# Swapping residues in a minibinder against a Knr4/Smi1-like protein

The target is a bacterial Knr4/Smi1-like domain-containing protein.

Target sequence: MFADTLKTISDLIVKSNGTLIPYGKEKYGFKRRYSVSEQEIYTFENTYNIKVPKAYKEFLLTVGSCSLFIMEKTGNGYDFLAPNEVHDWSNTVFTGTDCDLFPEILLTVSIPALGHQAGFLTTKDSENFGEFYPDIPPEYWIEDTDFYNFEEWLENLLQERLSF

Starting binder: SEQRELLREIYELVREAAEVIRSGEGDLEPFYRRARDELRELIERLEELGVEDEPKAEYAQYKLRAGRNMLILIEEKLQ

Computed backbone of the complex, before any changes:
């Protein structure tokens, strides 16, 4: 199930290594930026006094920091961020807004082609801990809470790209 | 500010275009022609005003790049 999804992604990364390969009706790049260790995750959790959701931890340990579905014409795809990248990205997104949600919301996906981000709720003791926020602008996240399961969202991303 | 409003308009148009591309429903060519023209105008105006010196320049550039990327995708659809 989720392990199969992660294996599919890992195989795409190995096959592509940043070069364009066929996927569905299009060609895309898939590239790992770097591998993530248990130590990096533990350090992040301690630094910000949070618990990384299980699905995000499994993604990091299996795939790491990566870019998926890199388009030839734009050079952009879906950037899946490691913990230190999440911190930097959160600063970029939340600076100057009415609402700085880091670290209670982790912006773990940057989608430059759409100007969107996605991520996880990490508020301690929340009934929705570990739920995934799709591509809704940060200023609406608390008020518009159509939560997703990250594992299902990721599988749907792979399947939808087969029909492009 | 005018820059902030232009960035909001770009964001909303990119979201609308992404949804149209994903759904594939309707008479798409009139939409793509309108979106192309509007994105070009918004991007040109924003580039005239500049975003590099904004306090949130990195996120502003991220959104401007999203507008440019969507313009590329729309122009591809019009081929």

All structures and outcomes here are computed predictions, and real binding may differ.

## 1. Tyr59 to Phe, Leu73 to Phe

Problem: In binder helix 3, Tyr59 touches target Thr92 and Val93 and hydrogen-bonds to Gln117, while Leu73 meets target Met71. What if both become Phe?

Solution: The mutant is a poorer predicted binder than the start, our first reference. It cannot be placed reliably on the target, and neither swap can be blamed alone.

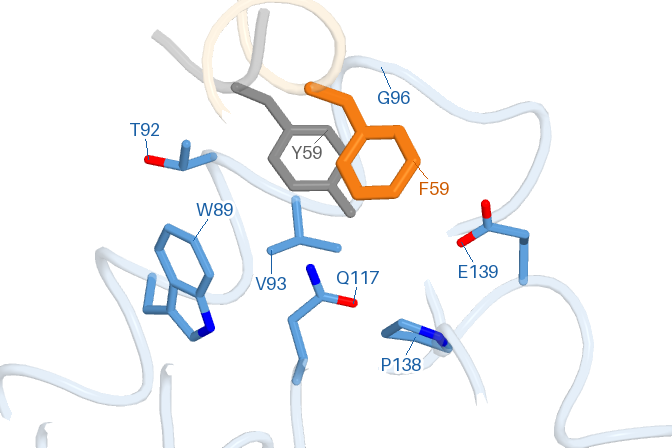
Tyr59 to Phe near target Thr92, Val93 and Gln117, with the old side chain gray, the new orange and target residues blue. Here and below, any dashes link polar atoms that lie close in one sampled model; the text counts only contacts that most of the models share.

## 2. Ala66 to Val

Problem: Ala66, in binder helix 3, rests against target Leu114. How does the larger Val fare?

Solution: It underperforms in silico, with no dependable pose. Space may be tight, and branched Val also suits helices less well.

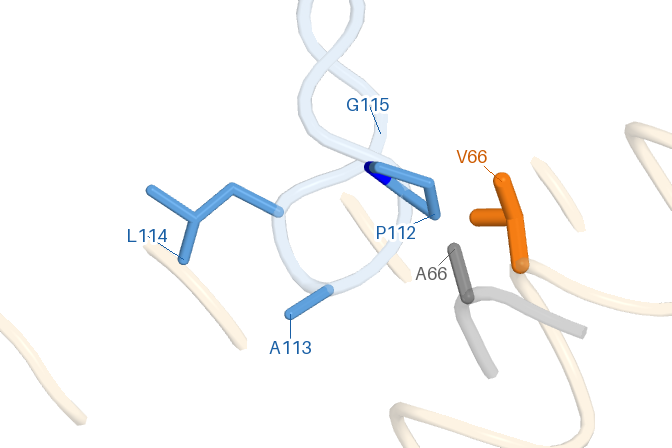
Ala66 to Val beside target Ala113 and Leu114.

## 3. Lys56 to Arg, Glu76 to Lys

Problem: At opposite ends of binder helix 3, Lys56 touches target Thr95 and Gly96, and Glu76 forms a salt bridge with target Lys73. What do Arg56 and Lys76 do?

Solution: The pair is predicted to be harmful, leaving the binding mode uncertain. Repulsion from target Lys73 is plausible, though Arg56 could contribute.

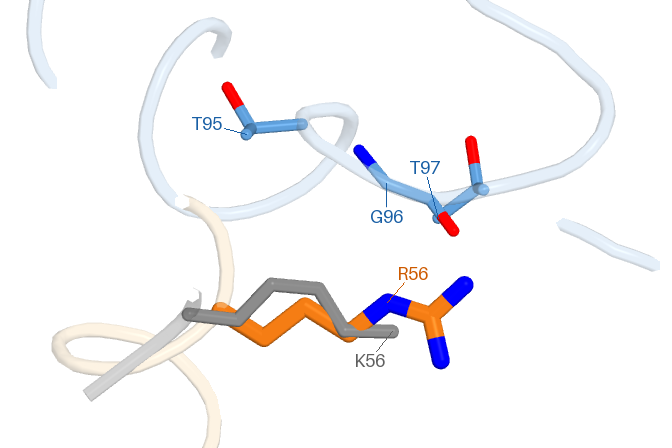
Lys56 to Arg, overlaid on the reference pose, near target Thr95 and Gly96.

## 4. Glu58 to Asn, Ala66 to Lys

Problem: On binder helix 3, Glu58 hydrogen-bonds to target Thr92, and Ala66 touches target Leu114. What follows from Asn58 with Lys66?

Solution: This mutant comes out behind in the prediction and finds no convincing placement. Losing the acid or crowding position 66 could be responsible.

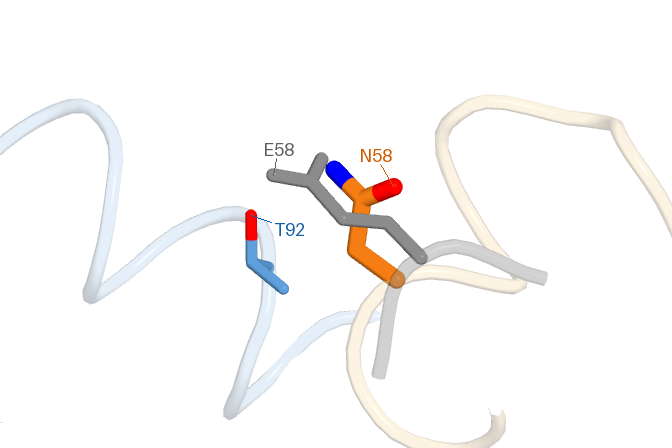
Glu58 to Asn, overlaid on the reference pose, beside target Thr92.

## 5. Ala66 to Lys

Problem: What if binder Ala66, against target Leu114, becomes Lys on its own?

Solution: The mutant is predicted to bind more weakly, again without a reliable pose. Together with Val, this suggests that the position needs a small side chain.

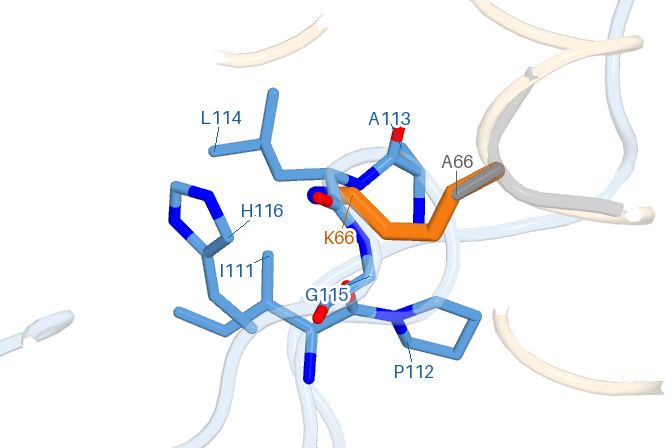
Ala66 to Lys, overlaid on the reference pose, near target Leu114 and Gly115.

## 6. Pro55 to Asp

Problem: Pro55, early in binder helix 3, has no lasting contact with the target. Does Asp make a difference?

Solution: The mutant outperforms in silico and becomes the reference. Asp55 only grazes target Thr95, but binder Tyr62 now leans on target His116, and binder Lys63 hydrogen-bonds to the backbone of target Gly115. Binder Tyr59 loses its bond to target Gln117. Replacing rigid Pro may let the helix settle differently.

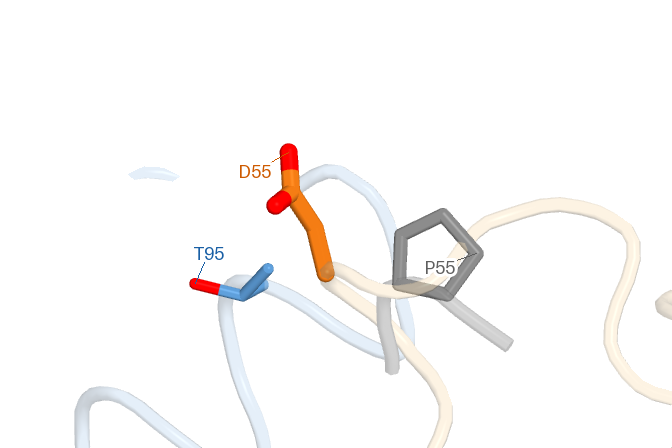
Pro55 to Asp near target Thr95.

## 7. Arg15 to Gln

Problem: Arg15, in binder helix 1, touches target His116 and makes a salt bridge and backbone hydrogen bond with target Asp135. What does neutral Gln change?

Solution: The swap is predicted to be harmless, with no clear gain, so the reference stays. Gln15 hydrogen-bonds to target His116, perhaps offsetting the lost links to Asp135.

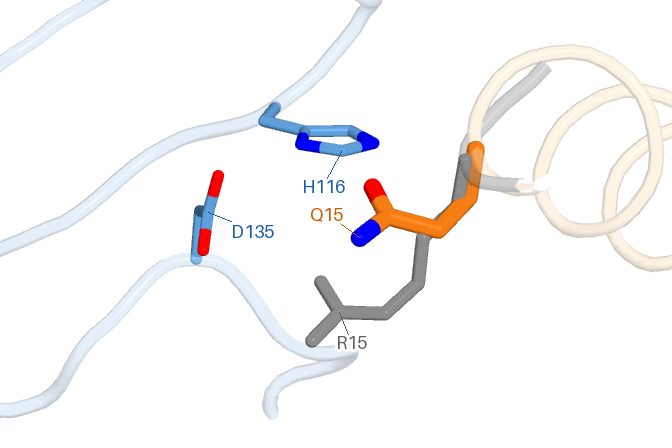
Arg15 to Gln with target His116 and Asp135.

## 8. Arg15 to Gln, Glu76 to Asp

Problem: Binder Glu76 pairs with target Lys73. What if it shortens to Asp, alongside the same Arg15 to Gln swap?

Solution: This is a better predicted binder, and both swaps carry forward. Asp76 keeps the salt bridge, while Gln15 only brushes target His116. Binder Tyr11 and Leu73 gain contacts with target Tyr140 and Thr74, respectively. Since Gln15 alone changes little, the shorter acid probably helps, alone or in combination.

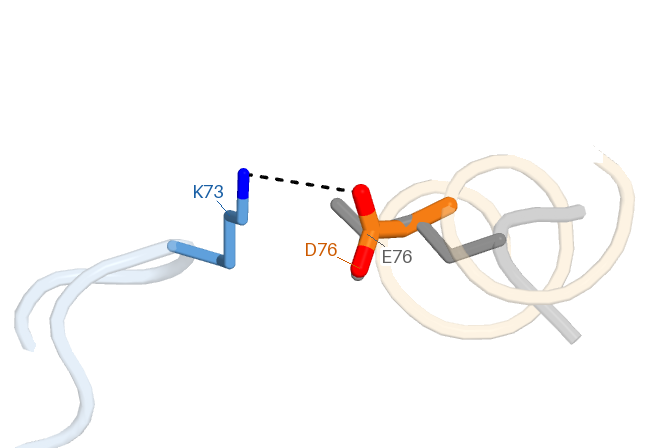
Glu76 to Asp beside target Lys73.

## 9. Tyr62 to Ala, Arg65 to Met

Problem: Midway along binder helix 3, Tyr62 nestles among target Trp89, Pro112, Gly115 and His116, hydrogen-bonding to Ser110 and the backbones of Ile111 and His116. Binder Arg65 bonds to target Asn76 and touches Pro112. How do Ala62 and Met65 compare?

Solution: The mutant is predicted to bind far more weakly. Ala62 scarcely reaches target Gly115, and Met65 holds no contact. Losing the ring and its hydroxyl is the likely cause, though the swaps are not separated.

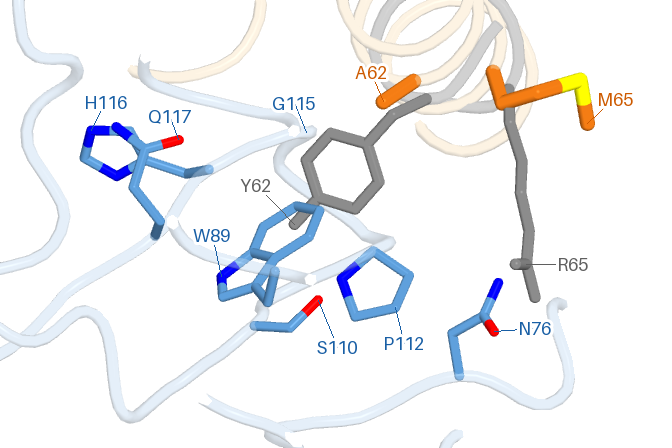
Tyr62 to Ala and Arg65 to Met near target Asn76, Trp89, Ser110 and Pro112.

## 10. Glu12 to Asp, Lys63 to Tyr

Problem: Binder Glu12, in helix 1, hydrogen-bonds to target Tyr140, and binder Lys63, in helix 3, to the backbone of target Gly115. What about Asp12 with Tyr63?

Solution: The pair underperforms in silico. Tyr63 keeps the backbone bond and adds one to target Gln117, but binder Asp12 and Tyr11 lose target Tyr140, and binder Ala66 loses target Leu114. Lost packing may outweigh the new polar contacts.

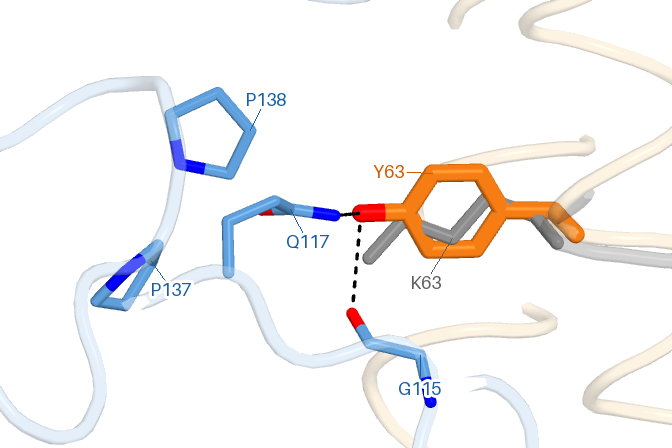
Lys63 to Tyr near target Gly115 and Gln117.

## 11. Arg65 to Gly

Problem: Binder Arg65 still contacts target Asn76 and Pro112. What happens when Gly removes its side chain?

Solution: The swap is predicted to be helpful and joins the reference. Gly65 hardly meets target Pro112, while binder Gln15 gains packing against target His116 and a hydrogen bond to the Leu114 backbone. Less bulk may allow a better fit, although the local contacts do not explain the gain.

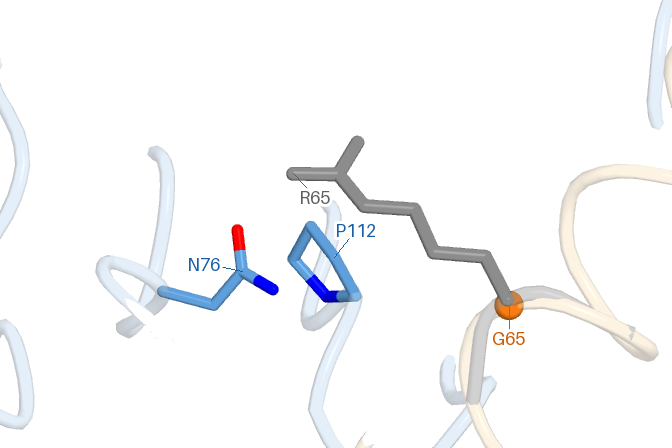
Arg65 to Gly with target Asn76 and Pro112.

## 12. Tyr62 to Gln, Lys63 to His

Problem: Binder Tyr62 retains its network around target Trp89, Ser110 and Pro112, and binder Lys63 bonds to the backbone of target Gly115. How do Gln62 and His63 fare?

Solution: The mutant comes out far behind in the prediction, with no trustworthy pose. Gln probably cannot replace the aromatic packing, though His63 may share the blame.

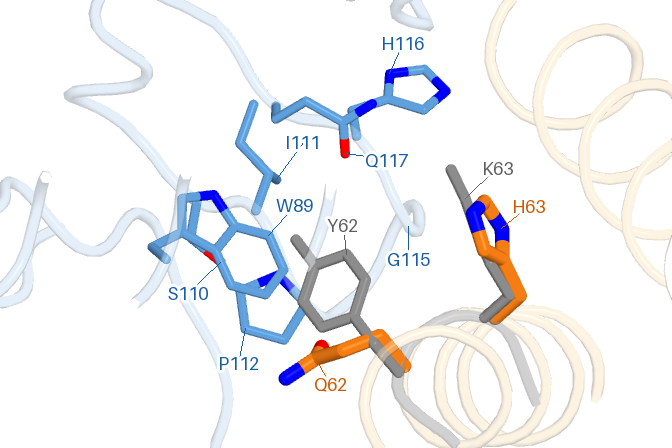
Tyr62 to Gln and Lys63 to His near target Trp89, Ser110 and Gly115.

## 13. Arg4 to Val, Asn69 to Asp

Problem: Arg4, in binder helix 1, forms a salt bridge with target Asp98. Asn69, in helix 3, touches target Thr74 and Ala113. What do Val4 and Asp69 bring?

Solution: The mutant is predicted to bind more tightly and becomes the reference. Val4 makes no stable contact, while Asp69 keeps its packing and adds a hydrogen bond to target Asn76. Binder Tyr59 and Lys63 now engage target Glu139, with Lys63 releasing Gly115. These new links may explain the gain, but neither swap is tested alone.

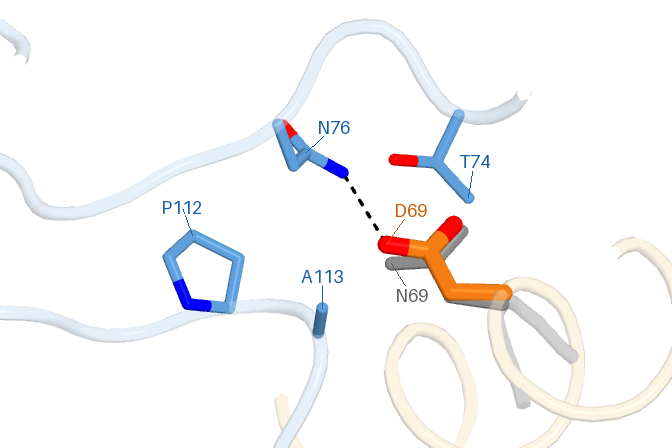
Asn69 to Asp near target Thr74, Asn76 and Ala113.

## 14. Ile72 to Gln

Problem: Ile72, in binder helix 3, lies against target Lys73. What is the effect of polar Gln?

Solution: The result is a much poorer predicted binder. Gln72 loses that contact, and binder Gln15 and Tyr59 lose hydrogen bonds too. The hydrocarbon stem of the target's lysine probably prefers a nonpolar neighbor.

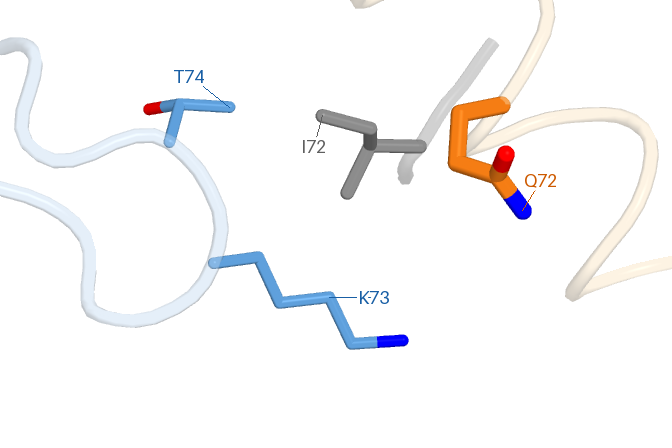
Ile72 to Gln beside target Lys73 and Thr74.

## 15. Glu12 to Arg

Problem: Binder Glu12 now lightly touches target Tyr140. Does reversing its charge with Arg matter?

Solution: The mutant comes out about level in the prediction, so the reference stays. Arg12 has no steady partner, and contacts elsewhere with target Glu139 and Tyr140 lapse, suggesting that they are dispensable.

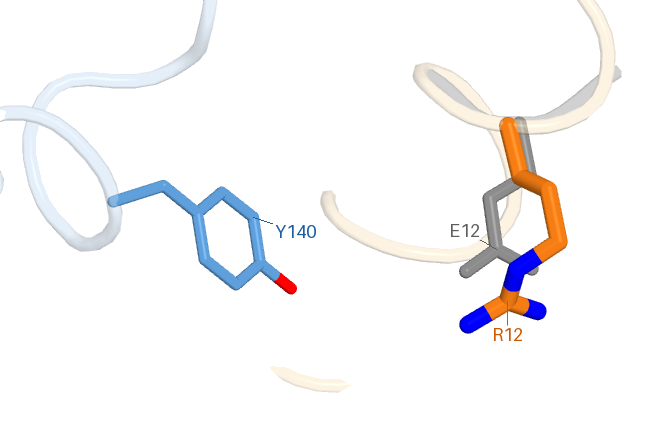
Glu12 to Arg near target Tyr140.

## What the predictions favor

The best design is mutant 13, a far better predicted binder than the start. It carries Arg4 to Val, Arg15 to Gln, Pro55 to Asp, Arg65 to Gly, Asn69 to Asp and Glu76 to Asp.

Final binder: SEQVELLREIYELVQEAAEVIRSGEGDLEPFYRRARDELRELIERLEELGVEDEDKAEYAQYKLGAGRDMLILIEDKLQ

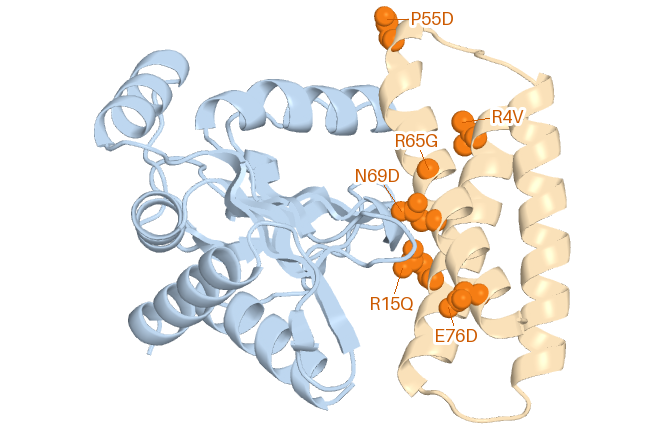
The final complex, with the target pale blue, the binder pale orange and side chains that differ from the start as orange spheres.

Binder helix 3 carries most of the modelled interface, supported by Tyr11, Val14 and Gln15 of helix 1 around target Leu114 and His116. The predictions favor Tyr at binder position 62 for both packing and hydrogen bonds, and small residues nearby: Gly65 and Ala66. Target Lys73 appears best served by nonpolar Ile72 together with an acid at 76, preferably Asp. Asp is also favored over Pro at binder position 55 and, at least alongside Val4, over Asn at 69.

The predictions argue against enlarging binder Ala66 or making Ile72 polar. On the less direct evidence of paired swaps, they also disfavor replacing Tyr62, putting a ring at 63 or placing a positive charge at 76.